Designing a minibinder against holo-[acyl-carrier-protein] synthase

The target was holo-[acyl-carrier-protein] synthase from Eubacteriales, an enzyme that attaches a phosphopantetheine arm to acyl carrier protein. Its binding site combined helical surface with neighbouring strand and loop residues.

Target sequence: MIVGVGTDIVEINRMERICSRQHSLERIFHVQERMLAANDYSKAAGNFAVKEAVVKVFGTGFRQCEPNEIEVGRDSFGKPYVVLHGNAKKQAEQLGIDRIYVSISNTKSVAIGFAVGERKDEIYNDQCRNAED

Starting binder, 85 residues: GLKRRVVRIAIEVLKESFKSMGLSPDSNSKSPIYLVYKSIYDLFKKAQEEKDEKKRKELTKKIYERAKKANFNMKQLLKEVKRRL

A model of the two together, with the target as the first chain:
Amino acid sequence: MIVGVGTDIVEINRMERICSRQHSLERIFHVQERMLAANDYSKAAGNFAVKEAVVKVFGTGFRQCEPNEIEVGRDSFGKPYVVLHGNAKKQAEQLGIDRIYVSISNTKSVAIGFAVGERKDEIYNDQCRNAED
Amino acid sequence: GLKRRVVRIAIEVLKESFKSMGLSPDSNSKSPIYLVYKSIYDLFKKAQEEKDEKKRKELTKKIYERAKKANFNMKQLLKEVKRRL
Repeated sequence: MIVGVGTDIVEINRMERICSRQHSLERIFHVQERMLAANDYSKAAGNFAVKEAVVKVFGTGFRQCEPNEIEVGRDSFGKPYVVLHGNAKKQAEQLGIDRIYVSISNTKSVAIGFAVGERKDEIYNDQCRNAED
Repeated sequence: GLKRRVVRIAIEVLKESFKSMGLSPDSNSKSPIYLVYKSIYDLFKKAQEEKDEKKRKELTKKIYERAKKANFNMKQLLKEVKRRL
């Protein structure tokens, strides 16, 4: 069942300040994201918008986790996905979120992130681990 | 020039960066960011395989010059390498 949805809009021009300052880059982006974010502000904005959207699924903002704990990757079709770490992973577990589906859309000036949190049926999930792994 | 261990680790970081974009070093992508990464990756691969120290130093120079021209963040690459040393 769906347990939450979130969306957020991020201005691409914010990424220059964030990605050019090492402390901001490291606080916001997971190590696996940093090369992309440092070299492509449109993709960085998309990743950041997804992190904001995921936190809205949690409903707590970044009070309970840091943005870099929500890793955003892309599969071989370019489709975005998330991997949760640290406190973000804990929050998903506490909320019973087994999967998070995400999407990104861009204009020249903004990136839009969308996230849906899902709880699976008991016969499908034996509690072994988070599906985002 | 760059030490052989640094070159080897830089190649691994770049491979991971391709994967984070949903790509590989052998992808048939035309995206500008992919082409920049591919250009830098190929020079690192050449430097890894080069046995002649003088030619390796020349390839190292080309890496820095190519990164500067393409506005590729070499500082960030070397920081990610350093984290793994």

All structures and binding outcomes here were predicted by computation, not measured in an assay.

In the starting model, binder Val13, Phe72, Gln76, Leu77 and Glu80 gathered around the target's Met35. Binder Tyr37 and Asn73 hydrogen-bonded to target Asn39, while the backbone of binder Ser20 and Gly22 paired with that of target Arg74. Each mutant was built on the running best, initially this design, and compared with it. Edits always refer to binder residues.

1. Ser20 to Thr was predicted to be harmless, with no clear gain. At this position in helix 1, threonine kept the backbone bond to target Arg74 and added a hydrogen bond to the backbone of target Gln32. Elsewhere, binder Lys79 lost its bond to target Gln22, perhaps offsetting the addition. The edit was not kept.

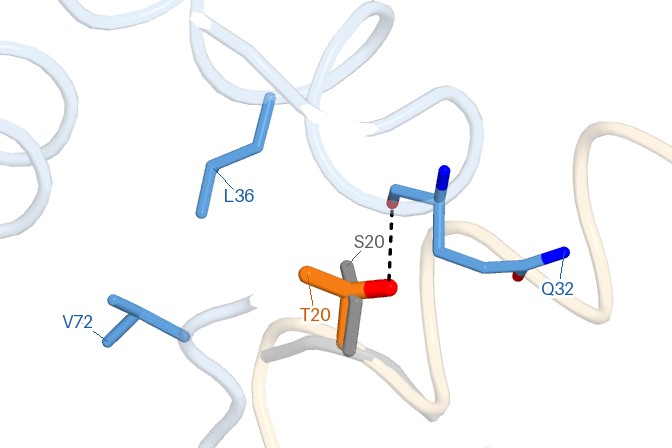
Ser20 to Thr near target Gln32, Leu36 and Val72, with the old side chain gray, the new one orange and target residues blue. These views use one predicted model apiece and draw its polar contacts as dashes; the text counts only contacts that most of the models share.

2. Asn71 to Tyr, Glu80 to Met and Arg83 to Val were together predicted to be very harmful, and were discarded. Loop residue Asn71 had grazed target Asn39. In helix 4, Glu80 had rested on target Met35, while Arg83 had no lasting contact. The mutant could not be placed reliably, and no single edit could be blamed.

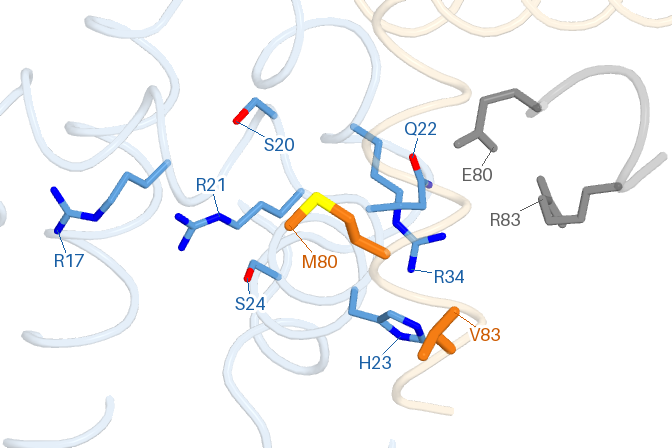
Glu80 to Met and Arg83 to Val, overlaid on the earlier pose, near target Gln22, His23 and Arg34.

3. With Lys19 to Arg and Asn71 to Leu, the modelled interaction became much weaker. Lys19 in helix 1 had only brushed target Arg74, as Asn71 had target Asn39. Such faint contacts did not explain why the binding position became uncertain. Neither edit was retained.

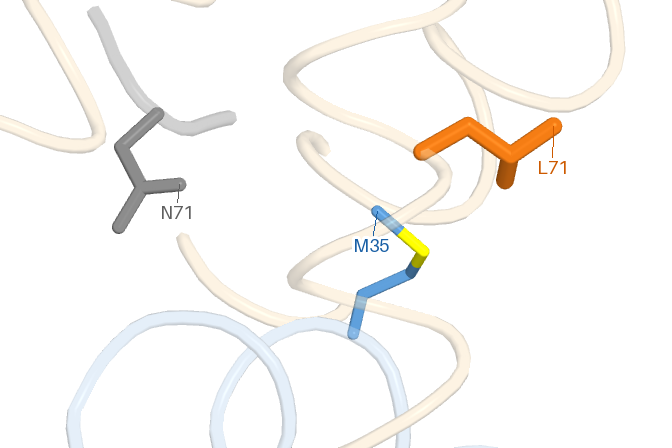
Asn71 to Leu, overlaid on the earlier pose, with target Met35.

4. Gly22 to Asn with Asn73 to His was predicted to be strongly harmful and was dropped. Both lay in loops: Gly22 had paired with the target's Arg74 backbone, and Asn73 had leaned on target Ala38 and bonded to Asn39. No dependable pose remained. Losing glycine's flexibility or crowding Ala38 with a ring could each have been responsible.

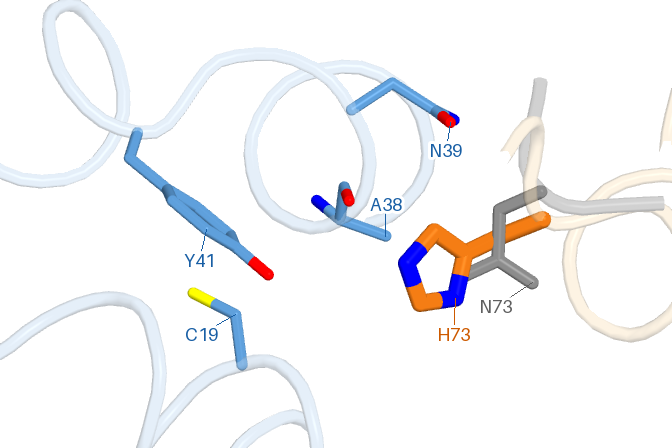
Asn73 to His beside target Cys19, Ala38, Asn39 and Tyr41.

5. Gln76 to Tyr greatly weakened the modelled interaction, leaving the running best unchanged. Glutamine had reached from helix 4 to nestle among target Leu25, Met35 and Ala38. The mutant had no trustworthy pose, suggesting that a rigid ring fitted this space less well than a slender, flexible chain.

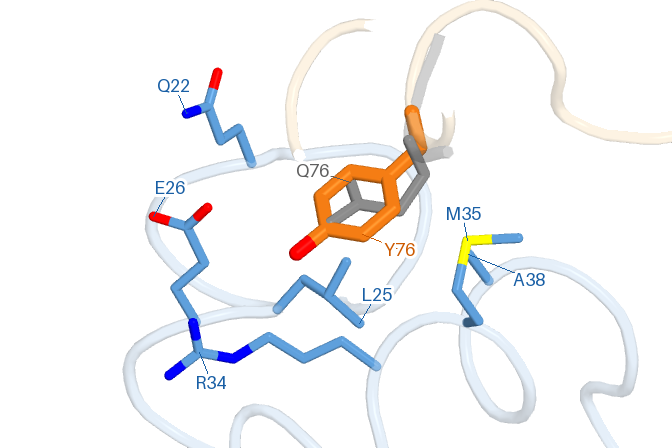
Gln76 to Tyr among target Gln22, Leu25, Met35 and Ala38.

6. Glu16 to Lys, Ser17 to His and Ser20 to Asp, all in helix 1, were jointly predicted to be very harmful. Glu16 had hydrogen-bonded to target Gln32, Ser17 had skimmed Met35, and Ser20 had paired with the Arg74 backbone. Altered charge or added bulk may have unsettled the pose, which became uncertain. All were abandoned.

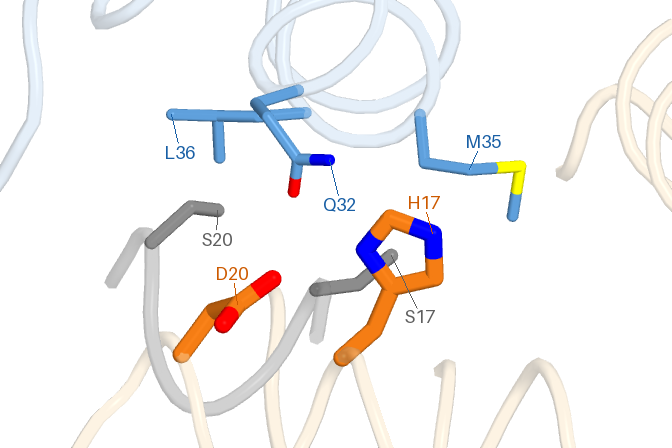
Ser20 to Asp and Ser17 to His near target Gln32, Met35 and Leu36.

7. Met21 to Tyr made the modelled interaction far weaker and was rejected. This helix 1 methionine had lain against target Leu36, a natural hydrophobic pairing. With tyrosine the binder found no convincing position, possibly because the ring could not mould itself to that surface.

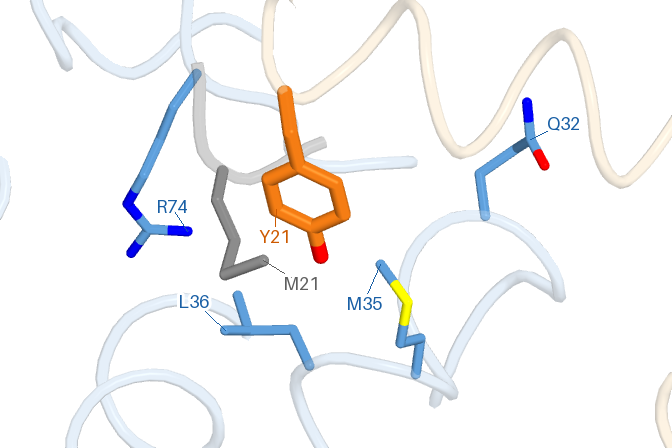
Met21 to Tyr with target Gln32, Met35, Leu36 and Arg74.

8. Gln76 to Ile was predicted to be severely harmful and was set aside. As with tyrosine, no reliable pose emerged. Although target Leu25, Met35 and Ala38 are nonpolar, a more hydrophobic partner was not enough. Both results suggested a need for glutamine's flexible shape or its polar tip.

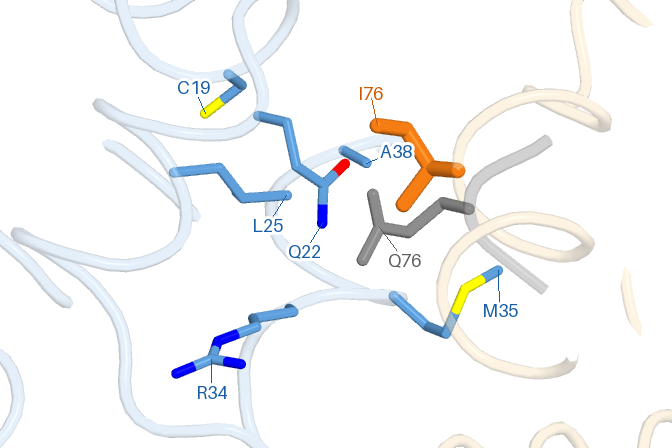
Gln76 to Ile among target Gln22, Leu25, Met35 and Ala38.

9. After Glu80 to Ala, the modelled interaction was much weaker and the pose uncertain, so glutamate stayed. Its side chain had covered part of target Met35, which alanine was probably too short to do. Charge may also have mattered, since the earlier mutant with methionine here fared badly too, though it carried other edits.

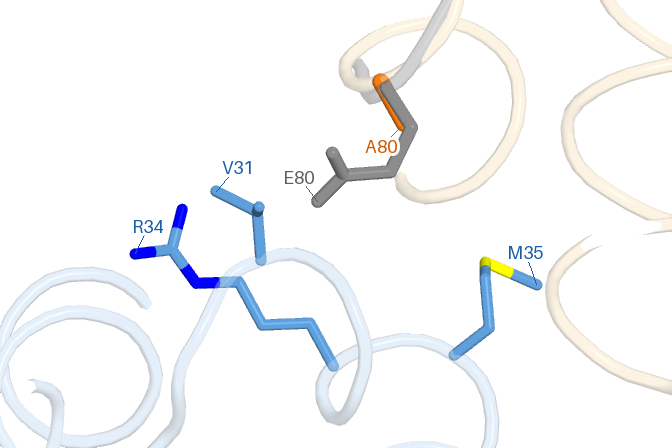
Glu80 to Ala, overlaid on the earlier pose, near target Val31, Arg34 and Met35.

10. Arg83 to Ser was predicted to be helpful, and this mutant became the running best. Neither side chain held a steady contact with the target from this helix 4 position, so the contacts did not explain the gain. Removing a long, positively charged residue may have acted indirectly.

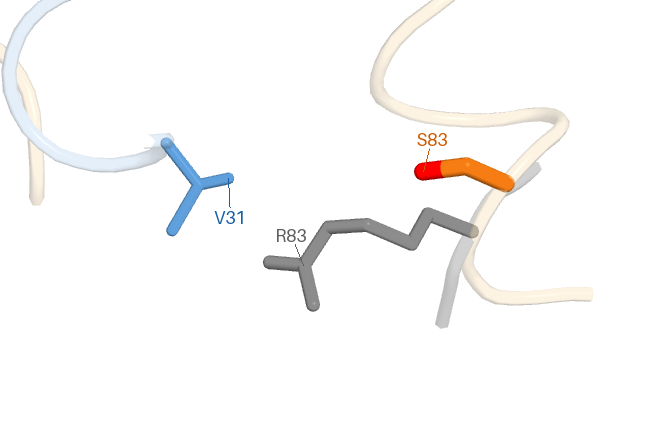
Arg83 to Ser with target Val31.

11. Lys79 to Leu strengthened the modelled interaction and was carried forward. Lysine in helix 4 had hydrogen-bonded to target Gln22, and leucine lay against that residue instead. A compact nonpolar contact may have been worth more than a hydrogen bond made by a mobile, charged side chain.

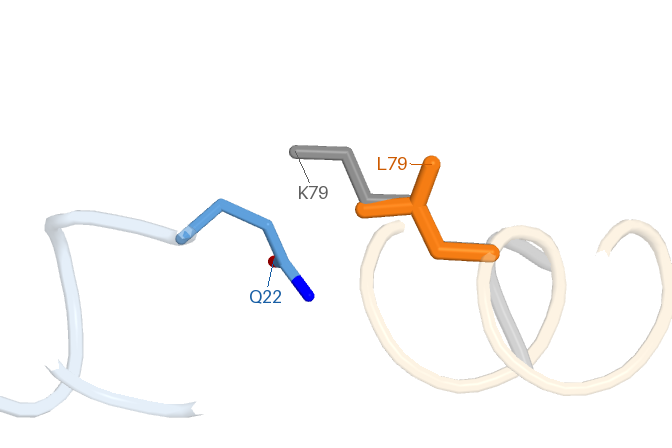
Lys79 to Leu beside target Gln22.

12. Ser31 to Asp and Ile33 to Thr were together predicted to be helpful, and both joined the running best. Loop residue Ser31 had lacked a steady partner, whereas aspartate formed a salt bridge with target Lys43, despite lying near the like-charged Asp40. In helix 2, Ile33 had touched target Asn39, whereas threonine sat against Asp40 and hydrogen-bonded to it. Binder Gln76 also gained a bond to target Gln22. Polar side chains plausibly suited this charged patch, though the edits' shares could not be separated.

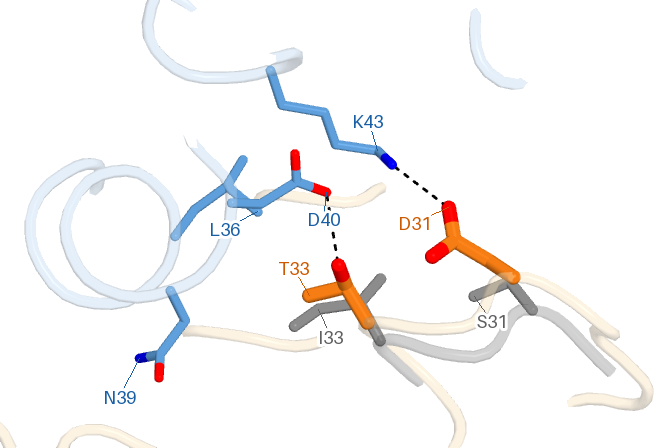
Ile33 to Thr and Ser31 to Asp near target Leu36, Asn39, Asp40 and Lys43.

13. Val6 to Asp left the modelled interaction essentially unchanged and was not adopted. This helix 1 position had no persistent target contact before or after, which probably explained its tolerance. Binder Asn73 gained a hydrogen bond to the target's Ala38 backbone without evident benefit.

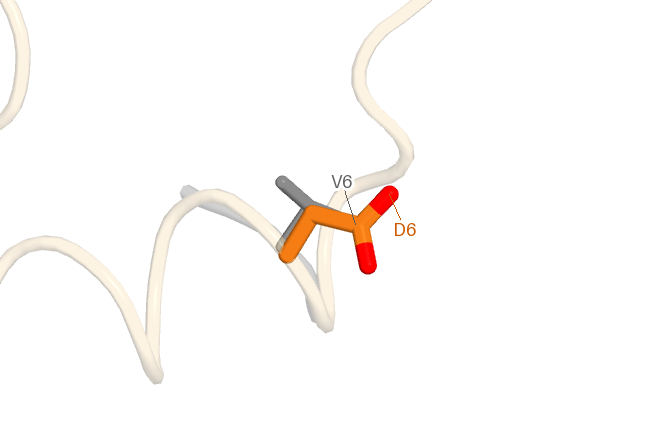
Val6 to Asp, with no target residue close enough to be drawn.

14. Gly22 to Ile, Phe72 to Ser and Asn73 to Tyr were predicted to be highly harmful in combination, and were discarded. These loop residues had supplied, respectively, backbone pairing with target Arg74, aromatic cover for Met35 and Asn39, and contact with Ala38 and Asn39. The mutant lacked a credible pose. Lost cover or added bulk could have been the cause.

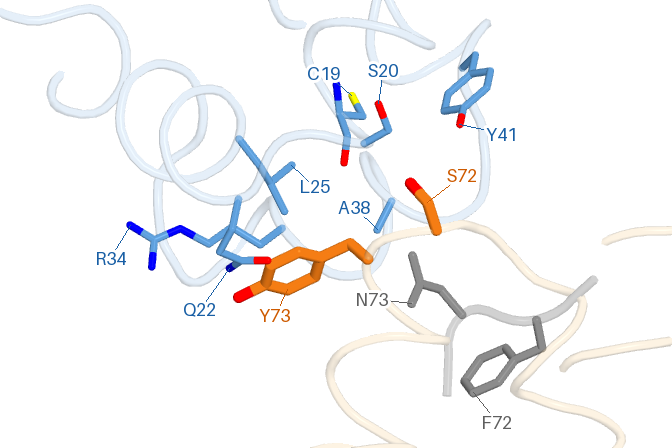
Asn73 to Tyr and Phe72 to Ser, overlaid on the earlier pose, near target Leu25, Arg34, Ala38 and Tyr41.

15. Thr33 to Ser left the modelled interaction far weaker, so threonine was retained. Serine still touched and hydrogen-bonded to target Asp40, and the contacts therefore did not account for the loss. The branched side chain shared by threonine and the original isoleucine may have filled space that serine could not.

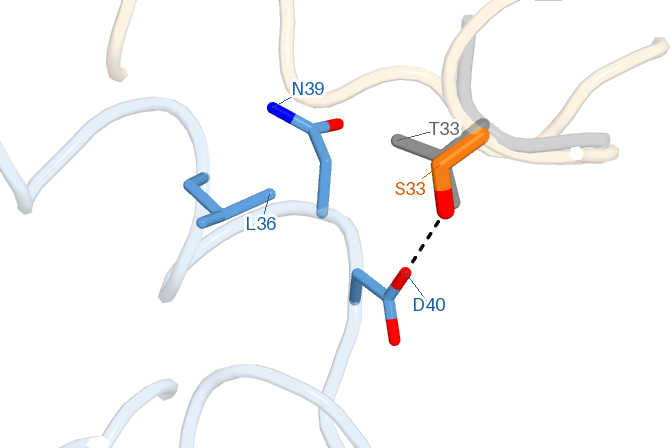
Thr33 to Ser near target Leu36, Asn39 and Asp40.

16. Glu16 to Ala was predicted to be harmless but brought no advantage, and was not kept. In the running best, glutamate only brushed target Gln32, and alanine did the same. The hydrogen bond seen in the starting design thus appeared dispensable.

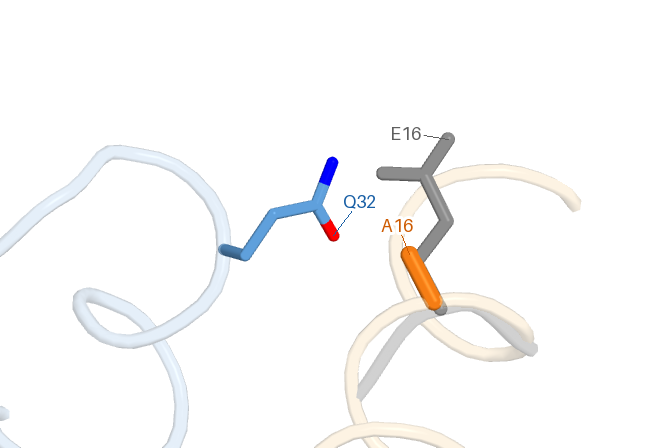
Glu16 to Ala beside target Gln32.

17. With Ser20 to Asn, Tyr34 to Phe and Tyr37 to Phe, the modelled interaction grew stronger, and the mutant became the running best. Asn20 kept the backbone pairing with target Arg74, settled against Gln32 and hydrogen-bonded to the Val72 backbone. In helix 2, position 34 remained without steady contact. Phe37 still covered target Met35 and Asn39, but gave up tyrosine's hydrogen bonds to Asn39 and the backbone of Met35 and Leu36. Binder Asn73 gained a bond to the target's Ala38 backbone, and Gln76 lost its bond to target Gln22. Asparagine's reach toward the strand may have helped, but no edit was tested alone.

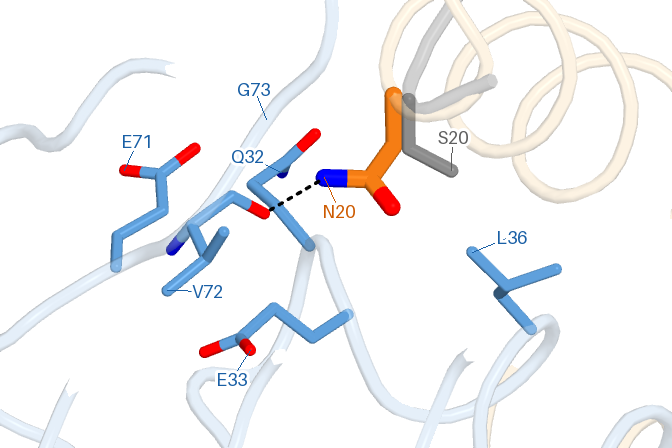
Ser20 to Asn among target Gln32, Leu36, Val72 and Gly73.

Mutant 17 was the best design overall, with a confidently modelled interface and much stronger predicted binding than the start. It carried Asn20, Asp31, Thr33, Phe34, Phe37, Leu79 and Ser83.

Final binder: GLKRRVVRIAIEVLKESFKNMGLSPDSNSKDPTFLVFKSIYDLFKKAQEEKDEKKRKELTKKIYERAKKANFNMKQLLLEVKSRL

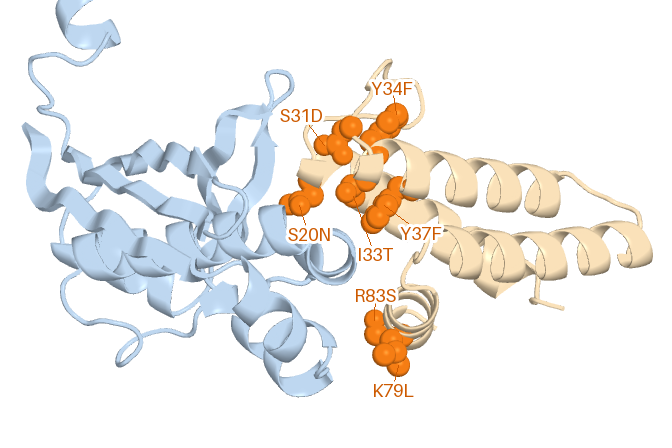
The final complex, with the target pale blue, the binder pale orange and side chains that differ from the start shown as orange spheres.

The predictions favored a binder that surrounded target Met35, using hydrophobic Val13, Phe37, Phe72 and Leu77 alongside the flexible, polar Gln76 and Glu80, and that laid Met21 on target Leu36. At the target's strand, they favored backbone pairing with Arg74 through Asn20 and Gly22. Binder Asn73 met target Ala38 and Asn39, while acidic Asp31 and branched, hydroxyl-bearing Thr33 complemented target Lys43 and Asp40. Leucine was preferred to lysine at binder position 79, although its contact did not persist in the final model, and serine to arginine at 83.

The predictions argued against tyrosine at binder position 21, tyrosine or isoleucine at 76, alanine at 80 and serine at 33. Replacing binder Gly22, Asn71, Phe72 or Asn73 also looked risky, though these were changed only in combinations. Throughout, the models seemed to reward side chains that fitted closely more consistently than they rewarded extra hydrogen bonds.